The target was a bacterial bifunctional deaminase-reductase C-terminal domain-containing protein from Niabella, possibly represented here by a single domain.

Target sequence: MSKIFVANWITVDGIFSGPSGETNWFTPDTELQKENLENLHNANTILFGRVTFKMMEAFWPTAQAMAYPEVQQYMNAAQKHTFSTTVNGSTWQHSHFHKQLNKETISSIKEKAENDIVILGSGMISRELHRMGLLDEYTLFLDPQLLGKGKRFFSDMPAGRLRLLESKSFPSGIVRLNYRVVK

Starting minibinder sequence: MKISYAEIASFFGKNLTKARSNFKRKVKRRVKAGEITKEEAKEYMALFNLNFQFVMLEPPPDEDDD

This is the structural model for those sequences.
């Protein structure tokens, strides 16, 4: 059965964006970028919220995205599932739309997935799947800073344990942490 | 939306640092002109940064180089 995981940058003090969604705090790391590019196709199914889907749809299928051909190829080829009550169609290939985030829909997506399923750009979907017992793993890129204020990635989560699967440090001081959710 | 997803996307090109600077400048001009609020401006920057993250497969450079 395919695993569902979220991949996200987070600061040491648990912040993933500034109070209004600012993400300019990230530390650049070319070795991490290379690794992420090499591993891109490990998850050929993507789960989106409406806003993230609309932003991606506006860019990746266009000629402008040919400047980033490896990521464009991935984004166009991936099976893309968007959970929204207001968006129900797209001309972007392999786009699928669901009005409700529920166990039946997630099970159907997992049955059809060829490999793993990644949640990109939506903390709300990852938190809801976690609360439903349907999120399998976290991939966290721990940035070596304290922001002090901003939106917390793990806000309002049930108490629970995570089991470390792997960690890797990078020249920038970023640490990748791969955790299994203990159910 | 006062700045559309397509308009935000149109700023992306081969030079991502310049693209971000250009978009930040547009957003600052719209705030100064009273067309959007400072809070709306932060939200538009977050939308830009979301797509920027996927393009780079890493966080963008510090945008406050000024």

All structures and binding effects below were computed rather than measured, and these predictions may be mistaken.

## Mutant 1: Asn49→Tyr

Asn49, in the binder's third helix, hydrogen-bonded to target Thr23. Its mutation to tyrosine produced a large predicted gain, and the mutant became the incumbent. Tyr49 lay against target Asn24 instead. Further along the binder, Glu58 gained contacts with target Tyr68, Pro69 and the Glu70 backbone, while Pro59 left target Trp9. The broad ring may have covered the target loop better than the small amide, although the distant contacts could also have contributed.

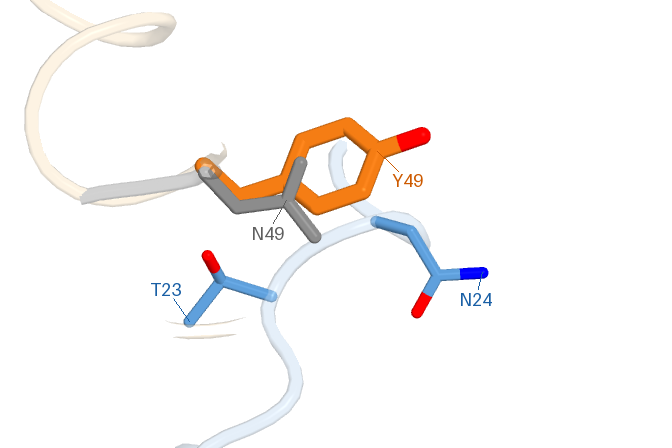
Asn49→Tyr beside target Thr23 and Asn24, with the old side chain gray, the new one orange and target residues blue. In every panel, a dashed line is a polar contact in that particular model; the text counts only contacts that most of the models share.

## Mutant 2: Ala9→Asp

Ala9, in the binder's first helix, rested against target Ala58 and Phe59. With aspartate there, computed binding went down sharply. No reliable bound arrangement emerged, probably because a larger, charged group did not suit this close, nonpolar contact.

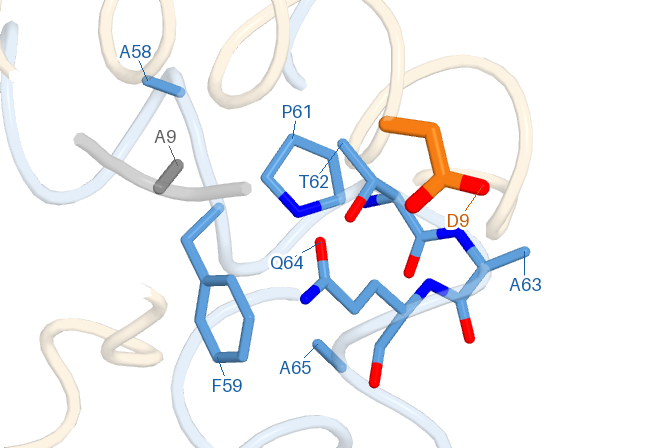
Ala9→Asp overlaid on the incumbent's pose, near target Ala58, Phe59 and Pro61 through Ala65.

## Mutant 3: Leu16→Lys

Leu16, in the second helix of the binder, touched target Tyr68. Lysine was expected to reduce affinity greatly. It still reached Tyr68, but the binder moved, separating its Phe12, Lys42 and Val55 from target Gln64, Ser20 and Phe59, respectively. Leucine may have helped hold the binder in position in a way that a flexible, charged chain could not.

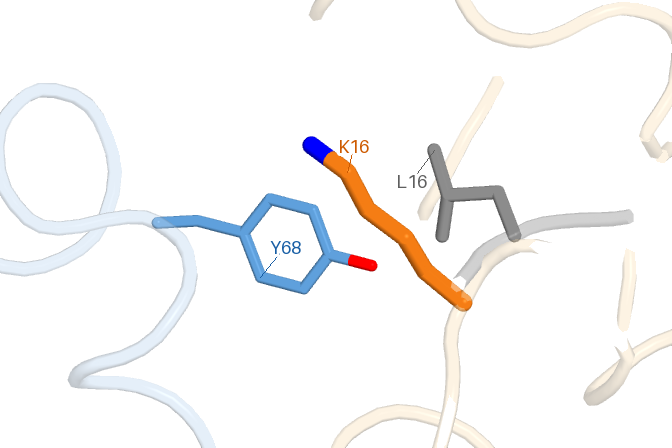
Leu16→Lys next to target Tyr68.

## Mutant 4: Phe54→Ile

Phe54, in the binder's third helix, nestled among target Met56, Trp60, Met75 and Leu120. Isoleucine brought a large predicted loss. It kept the other partners but missed Met75, and binder Val55 lost target Phe59. New contacts from binder Tyr49 and Leu57 did not compensate. The shorter, branched side chain apparently underfilled this hydrophobic pocket.

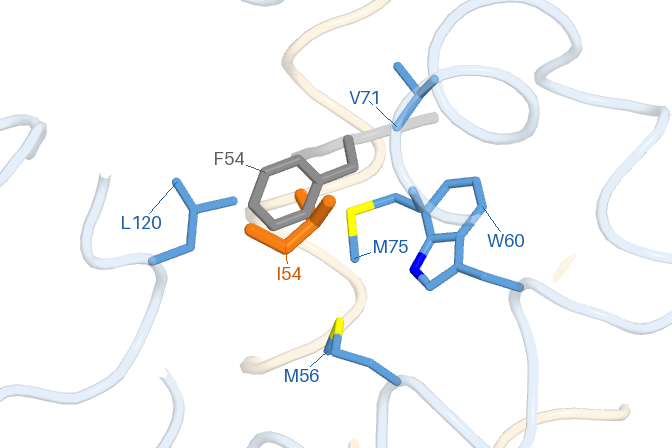
Phe54→Ile among target Met56, Trp60, Val71, Met75 and Leu120.

## Mutant 5: Ala9→Tyr

Tyrosine replaced binder Ala9, whose methyl group met target Ala58 and Phe59. The mutation was predicted to be very harmful, and the complex could not be modelled with confidence. Although tyrosine could in principle stack with Phe59, its ring was probably too bulky for the space.

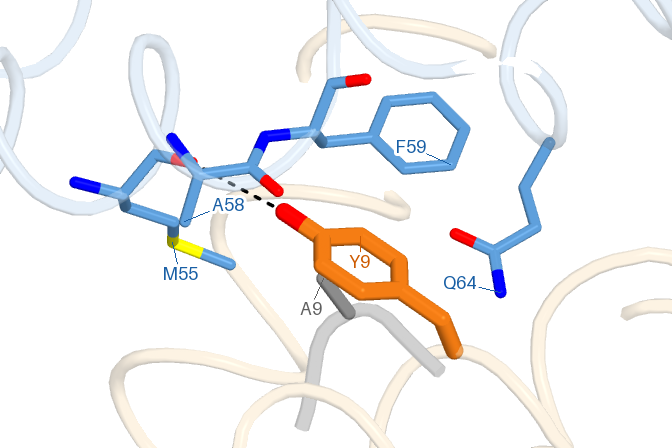
Ala9→Tyr near target Met55, Ala58, Phe59 and Gln64.

## Mutant 6: Ala9→Leu

Leucine extended binder Ala9 at its contact with target Ala58 and Phe59 while keeping it nonpolar. Computed binding fell steeply, again without a dependable placement. Since charged, aromatic and aliphatic replacements all fared poorly, size was the likeliest common cause.

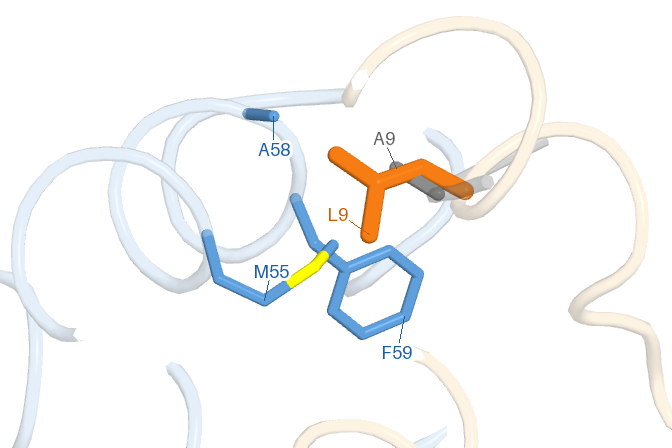
Ala9→Leu superimposed on the incumbent's pose, beside target Met55, Ala58 and Phe59.

## Mutant 7: Leu57→Phe

Leu57, at the end of the binder's third helix, contacted target Leu37, Leu40 and Val71. Phenylalanine was expected to reduce affinity. The ring kept Leu40 but exchanged Leu37 and Val71 for Trp9 and Asn36. Binder Val55 also lost target Phe59, though binder Lys14 and Tyr49 gained contacts. A rigid ring seemed to fit this aliphatic patch less well than leucine.

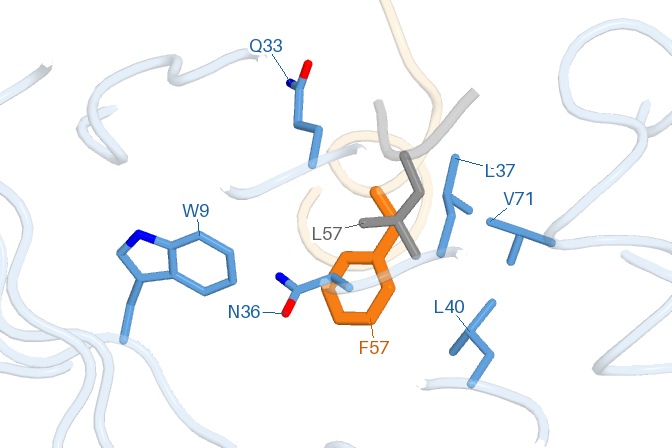
Leu57→Phe with target Trp9, Gln33, Asn36, Leu37, Leu40 and Val71.

## Mutant 8: Phe54→His

Histidine took the place of binder Phe54 in the pocket lined by target Met56, Trp60, Met75 and Leu120. A large predicted loss followed, and the binder's location became uncertain. Aromaticity alone appeared insufficient: the smaller, polar ring would be costly to bury among mostly hydrophobic neighbors.

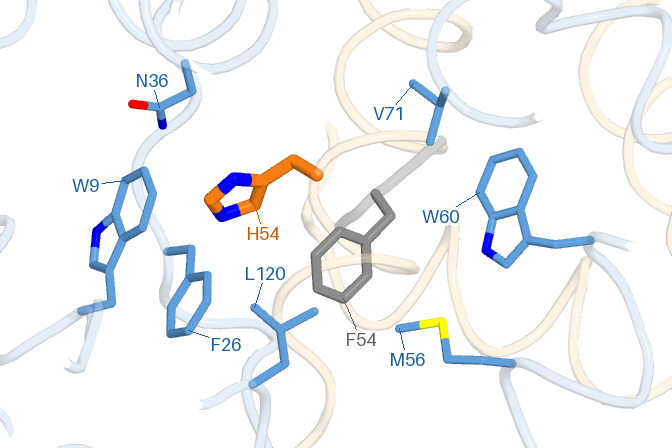
Phe54→His with target Trp9, Phe26, Asn36, Met56, Trp60, Val71 and Leu120.

## Mutant 9: Glu58→Arg

Glu58, in the loop after the binder's third helix, touched target Tyr68, Pro69 and Glu70. It hydrogen-bonded to the backbone of Glu70 and Val71, despite lying near Glu70's negative charge. Reversing its charge was predicted to be strongly harmful. Arg58 bonded to the target Ala67 backbone and kept Tyr68, but the binder shifted, and its Leu16, Asn51 and Leu57 each lost a partner. Glutamate's ability to accept backbone hydrogen bonds probably outweighed the repulsion.

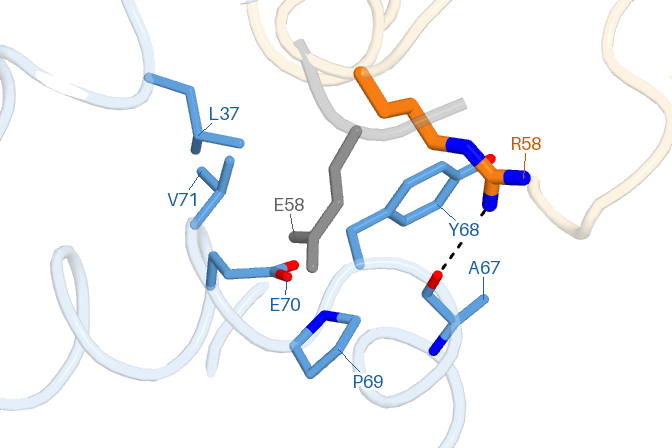
Glu58→Arg near target Leu37 and Ala67 through Val71.

## Mutant 10: Asn51→Tyr

Asn51, in the binder's third helix, sat against target Met55, Met56 and Phe59 and hydrogen-bonded to Trp60. Tyrosine drove computed binding far down. It kept both methionines and bonded to the Met55 backbone, but lost Phe59 and Trp60. Despite gains elsewhere, binder Ile8 left target Met55, and binder Ser10 and Phe12 lost their backbone hydrogen bonds to target Gln64. The long ring may have pried the first helix away.

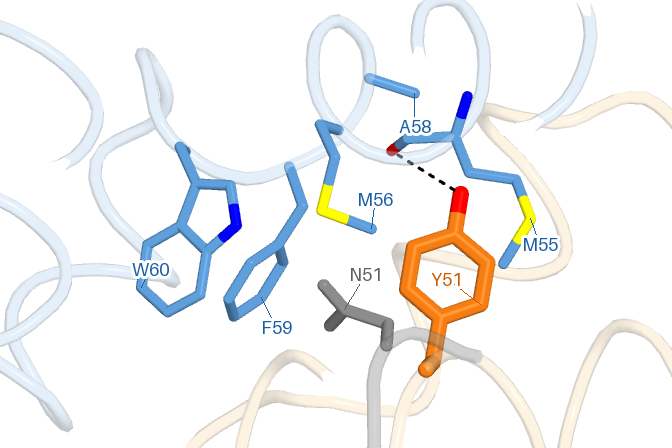
Asn51→Tyr among target Met55, Met56, Ala58, Phe59 and Trp60.

## Mutant 11: Ala46→Thr

Ala46, in the binder's third helix, touched target Gly21. Threonine was predicted to be harmless but no real improvement, so the incumbent was retained. Thr46 hydrogen-bonded to the target Ser20 backbone, and binder Tyr49 and Phe52 gained contacts on the same loop, while binder Leu57 and Pro60 lost target Leu40 and Tyr68, respectively. These changes may have cancelled out.

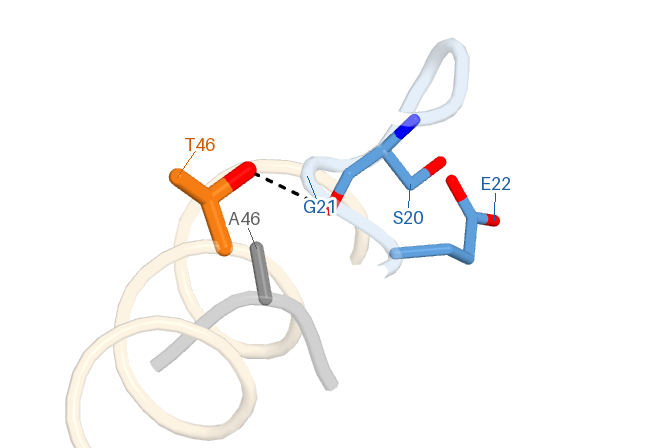
Ala46→Thr beside target Ser20, Gly21 and Glu22.

## Mutant 12: Phe54→Arg

Binder Phe54, surrounded by target Met56, Trp60, Met75 and Leu120, was changed to arginine. This was expected to reduce affinity severely, and no convincing complex was obtained. Burying a charge here was probably unfavorable, consistent with the isoleucine and histidine results in pointing to a need for a large, nonpolar ring.

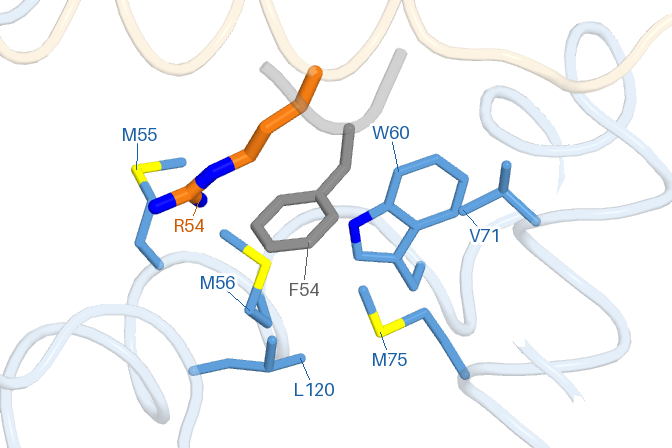
Phe54→Arg placed on the incumbent's pose, among target Met55, Met56, Trp60, Val71, Met75 and Leu120.

## Mutant 13: Glu58→Pro

Proline replaced binder Glu58, which contacted target Tyr68 through Glu70 and bonded to the Glu70 and Val71 backbone. The result was a predicted loss. Pro58 touched only Tyr68, and the binder settled differently: its Val55 and Met56 gained contacts, but its Phe54 lost target Met56 and Met75. Like arginine, proline removed the repulsion at the price of the original hydrogen bonds, suggesting that they anchored this end of the binder.

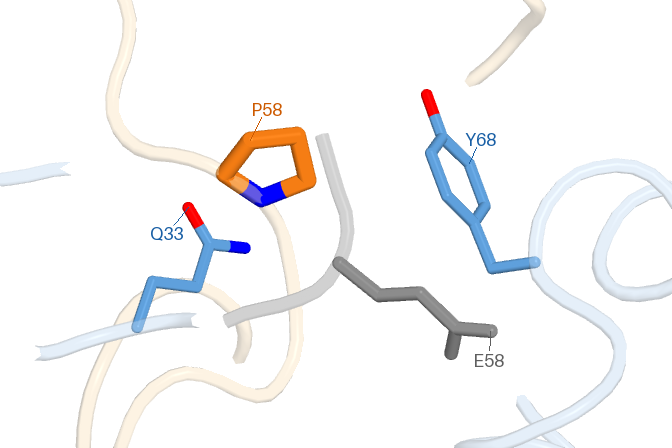
Glu58→Pro near target Gln33 and Tyr68, with the old binder overlaid on the new pose.

## Mutant 14: Lys14→Leu

Lys14, in the loop between the binder's first two helices, had no consistent contact with the target. With leucine, computed binding dropped substantially. Leu14 only grazed target Tyr68, yet the binder was displaced, and its Glu58 and Pro60 lost target Pro69 and Tyr68, respectively. The residue's own contacts did not explain so large an effect.

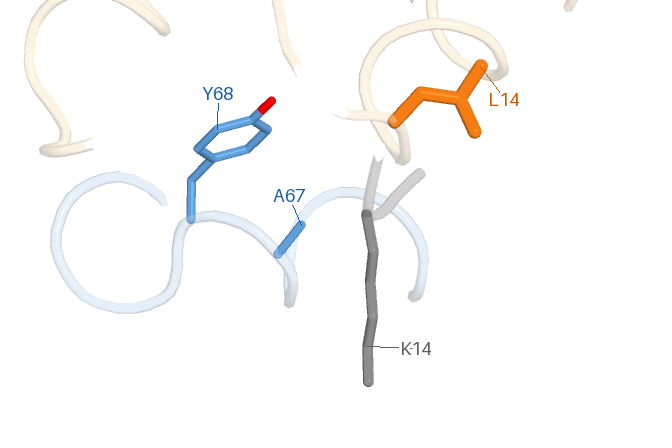
Lys14→Leu near target Ala67 and Tyr68.

## Mutant 15: Tyr49→Leu

Binder Tyr49, carried forward from the first mutant, lay against target Asn24. Leucine was predicted to be highly harmful, leaving no well-defined binding mode. As both asparagine and leucine trailed tyrosine, its advantage probably came from the flat ring or its hydroxyl rather than from hydrophobicity alone.

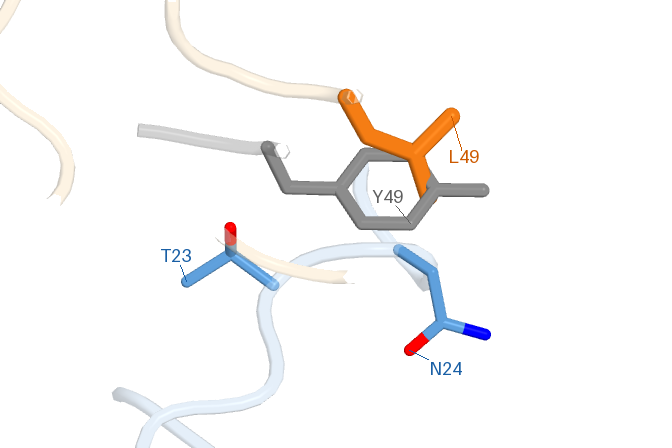
Tyr49→Leu mapped onto the incumbent's pose, beside target Thr23 and Asn24.

## Mutant 16: Phe11→Glu

Phe11, in the binder's first helix, made only glancing contact with target Gln64. Glutamate caused a large predicted loss, and the binder could not be positioned reliably. So light a contact could hardly account for this; Phe11 may instead have supported the binder's own fold.

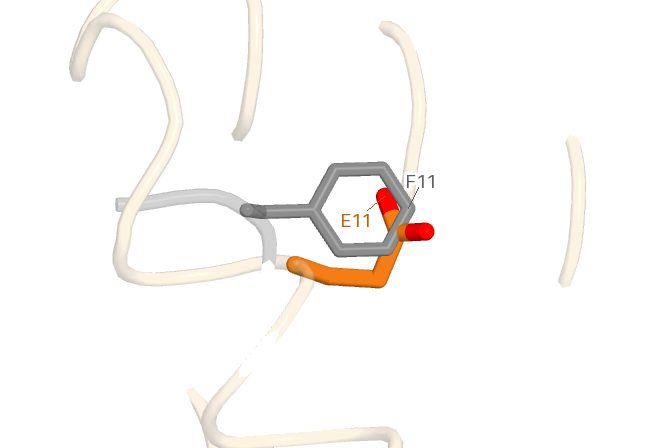
Phe11→Glu, with no target residue near enough to be drawn.

## Mutant 17: Leu50→Arg

Leu50, in the binder's third helix, leaned on target Thr52 and Met55. Arginine was expected to reduce affinity markedly, and no trustworthy docking arrangement was found. A long, charged side chain probably suited this snug, uncharged surface poorly.

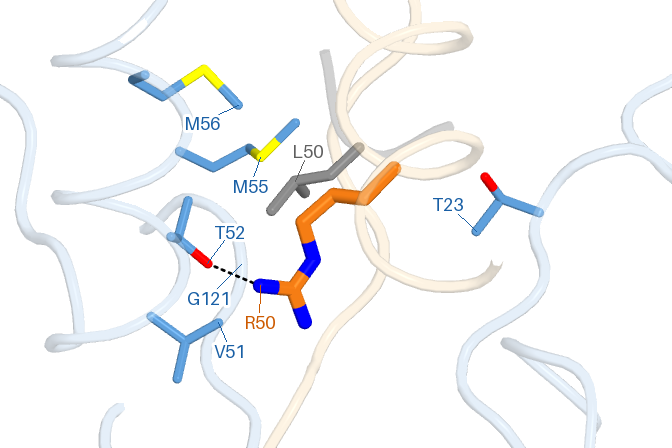
Leu50→Arg with target Thr23, Val51, Thr52, Met55, Met56 and Gly121.

## Mutant 18: Asn51→Leu

Leucine replaced binder Asn51, which touched target Met55, Met56 and Phe59 and hydrogen-bonded to Trp60. The mutation was expected to enhance affinity, and this mutant became the incumbent. Leu51 made nonpolar contact with all of these partners, including Trp60, while binder Pro60 lost target Tyr68. Leucine is close to asparagine in shape, so it probably matched the hydrophobic surroundings without the crowding inferred for tyrosine.

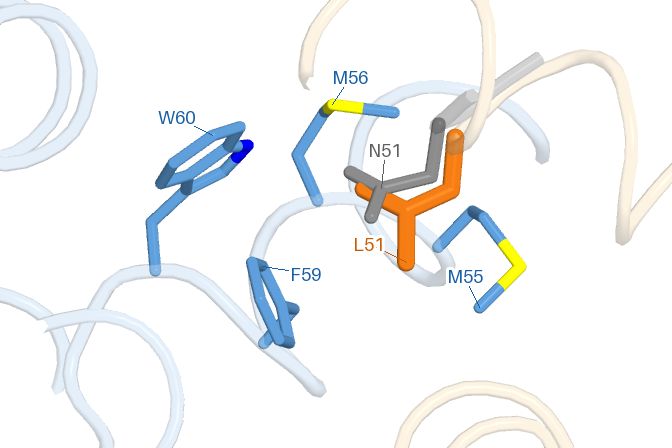
Asn51→Leu among target Met55, Met56, Phe59 and Trp60.

## Best design and target preferences

The best design combined Asn49→Tyr and Asn51→Leu. It showed a large predicted gain over the start and a confidently modelled interface.

Final sequence: MKISYAEIASFFGKNLTKARSNFKRKVKRRVKAGEITKEEAKEYMALFYLLFQFVMLEPPPDEDDD

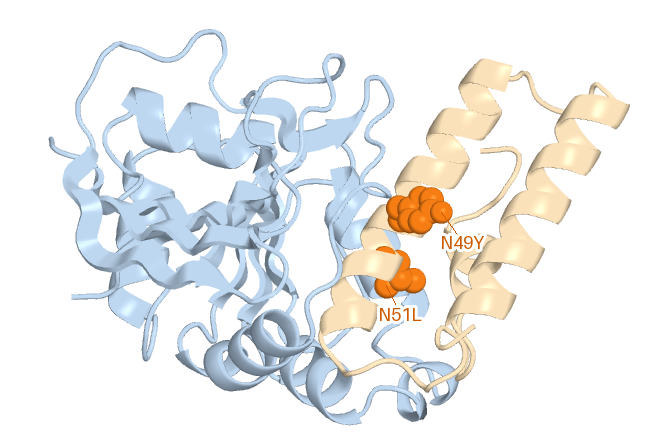
The final complex, with the target pale blue, the binder pale orange and the side chains that differ from the start shown as orange spheres.

The predictions favored a hydrophobic core on the binder's third helix, with each side chain sized to its site. Position 54 preferred phenylalanine against target Met56, Met75 and Leu120. Leucine was favored at position 51 against target Met55, Met56, Phe59 and Trp60, at position 50 against Thr52 and Met55, and at position 57 near Leu40. Binder Tyr5, Ile8, Phe12 and Val55 added nonpolar contacts but were not varied.

Around this core, the predictions favored tyrosine at binder position 49 beside target Asn24, a residue as small as alanine at position 9 against target Ala58 and Phe59, and glutamate at position 58 to bond with the target Glu70 and Val71 backbone. Position 46 tolerated alanine or threonine.

They argued against enlarging binder position 9, adding rings at 51 or 57, and placing charged or polar groups at 50 or 54. They also favored keeping binder Phe11, Lys14 and Leu16, whose replacements were predicted to be very harmful despite limited direct contact with the target.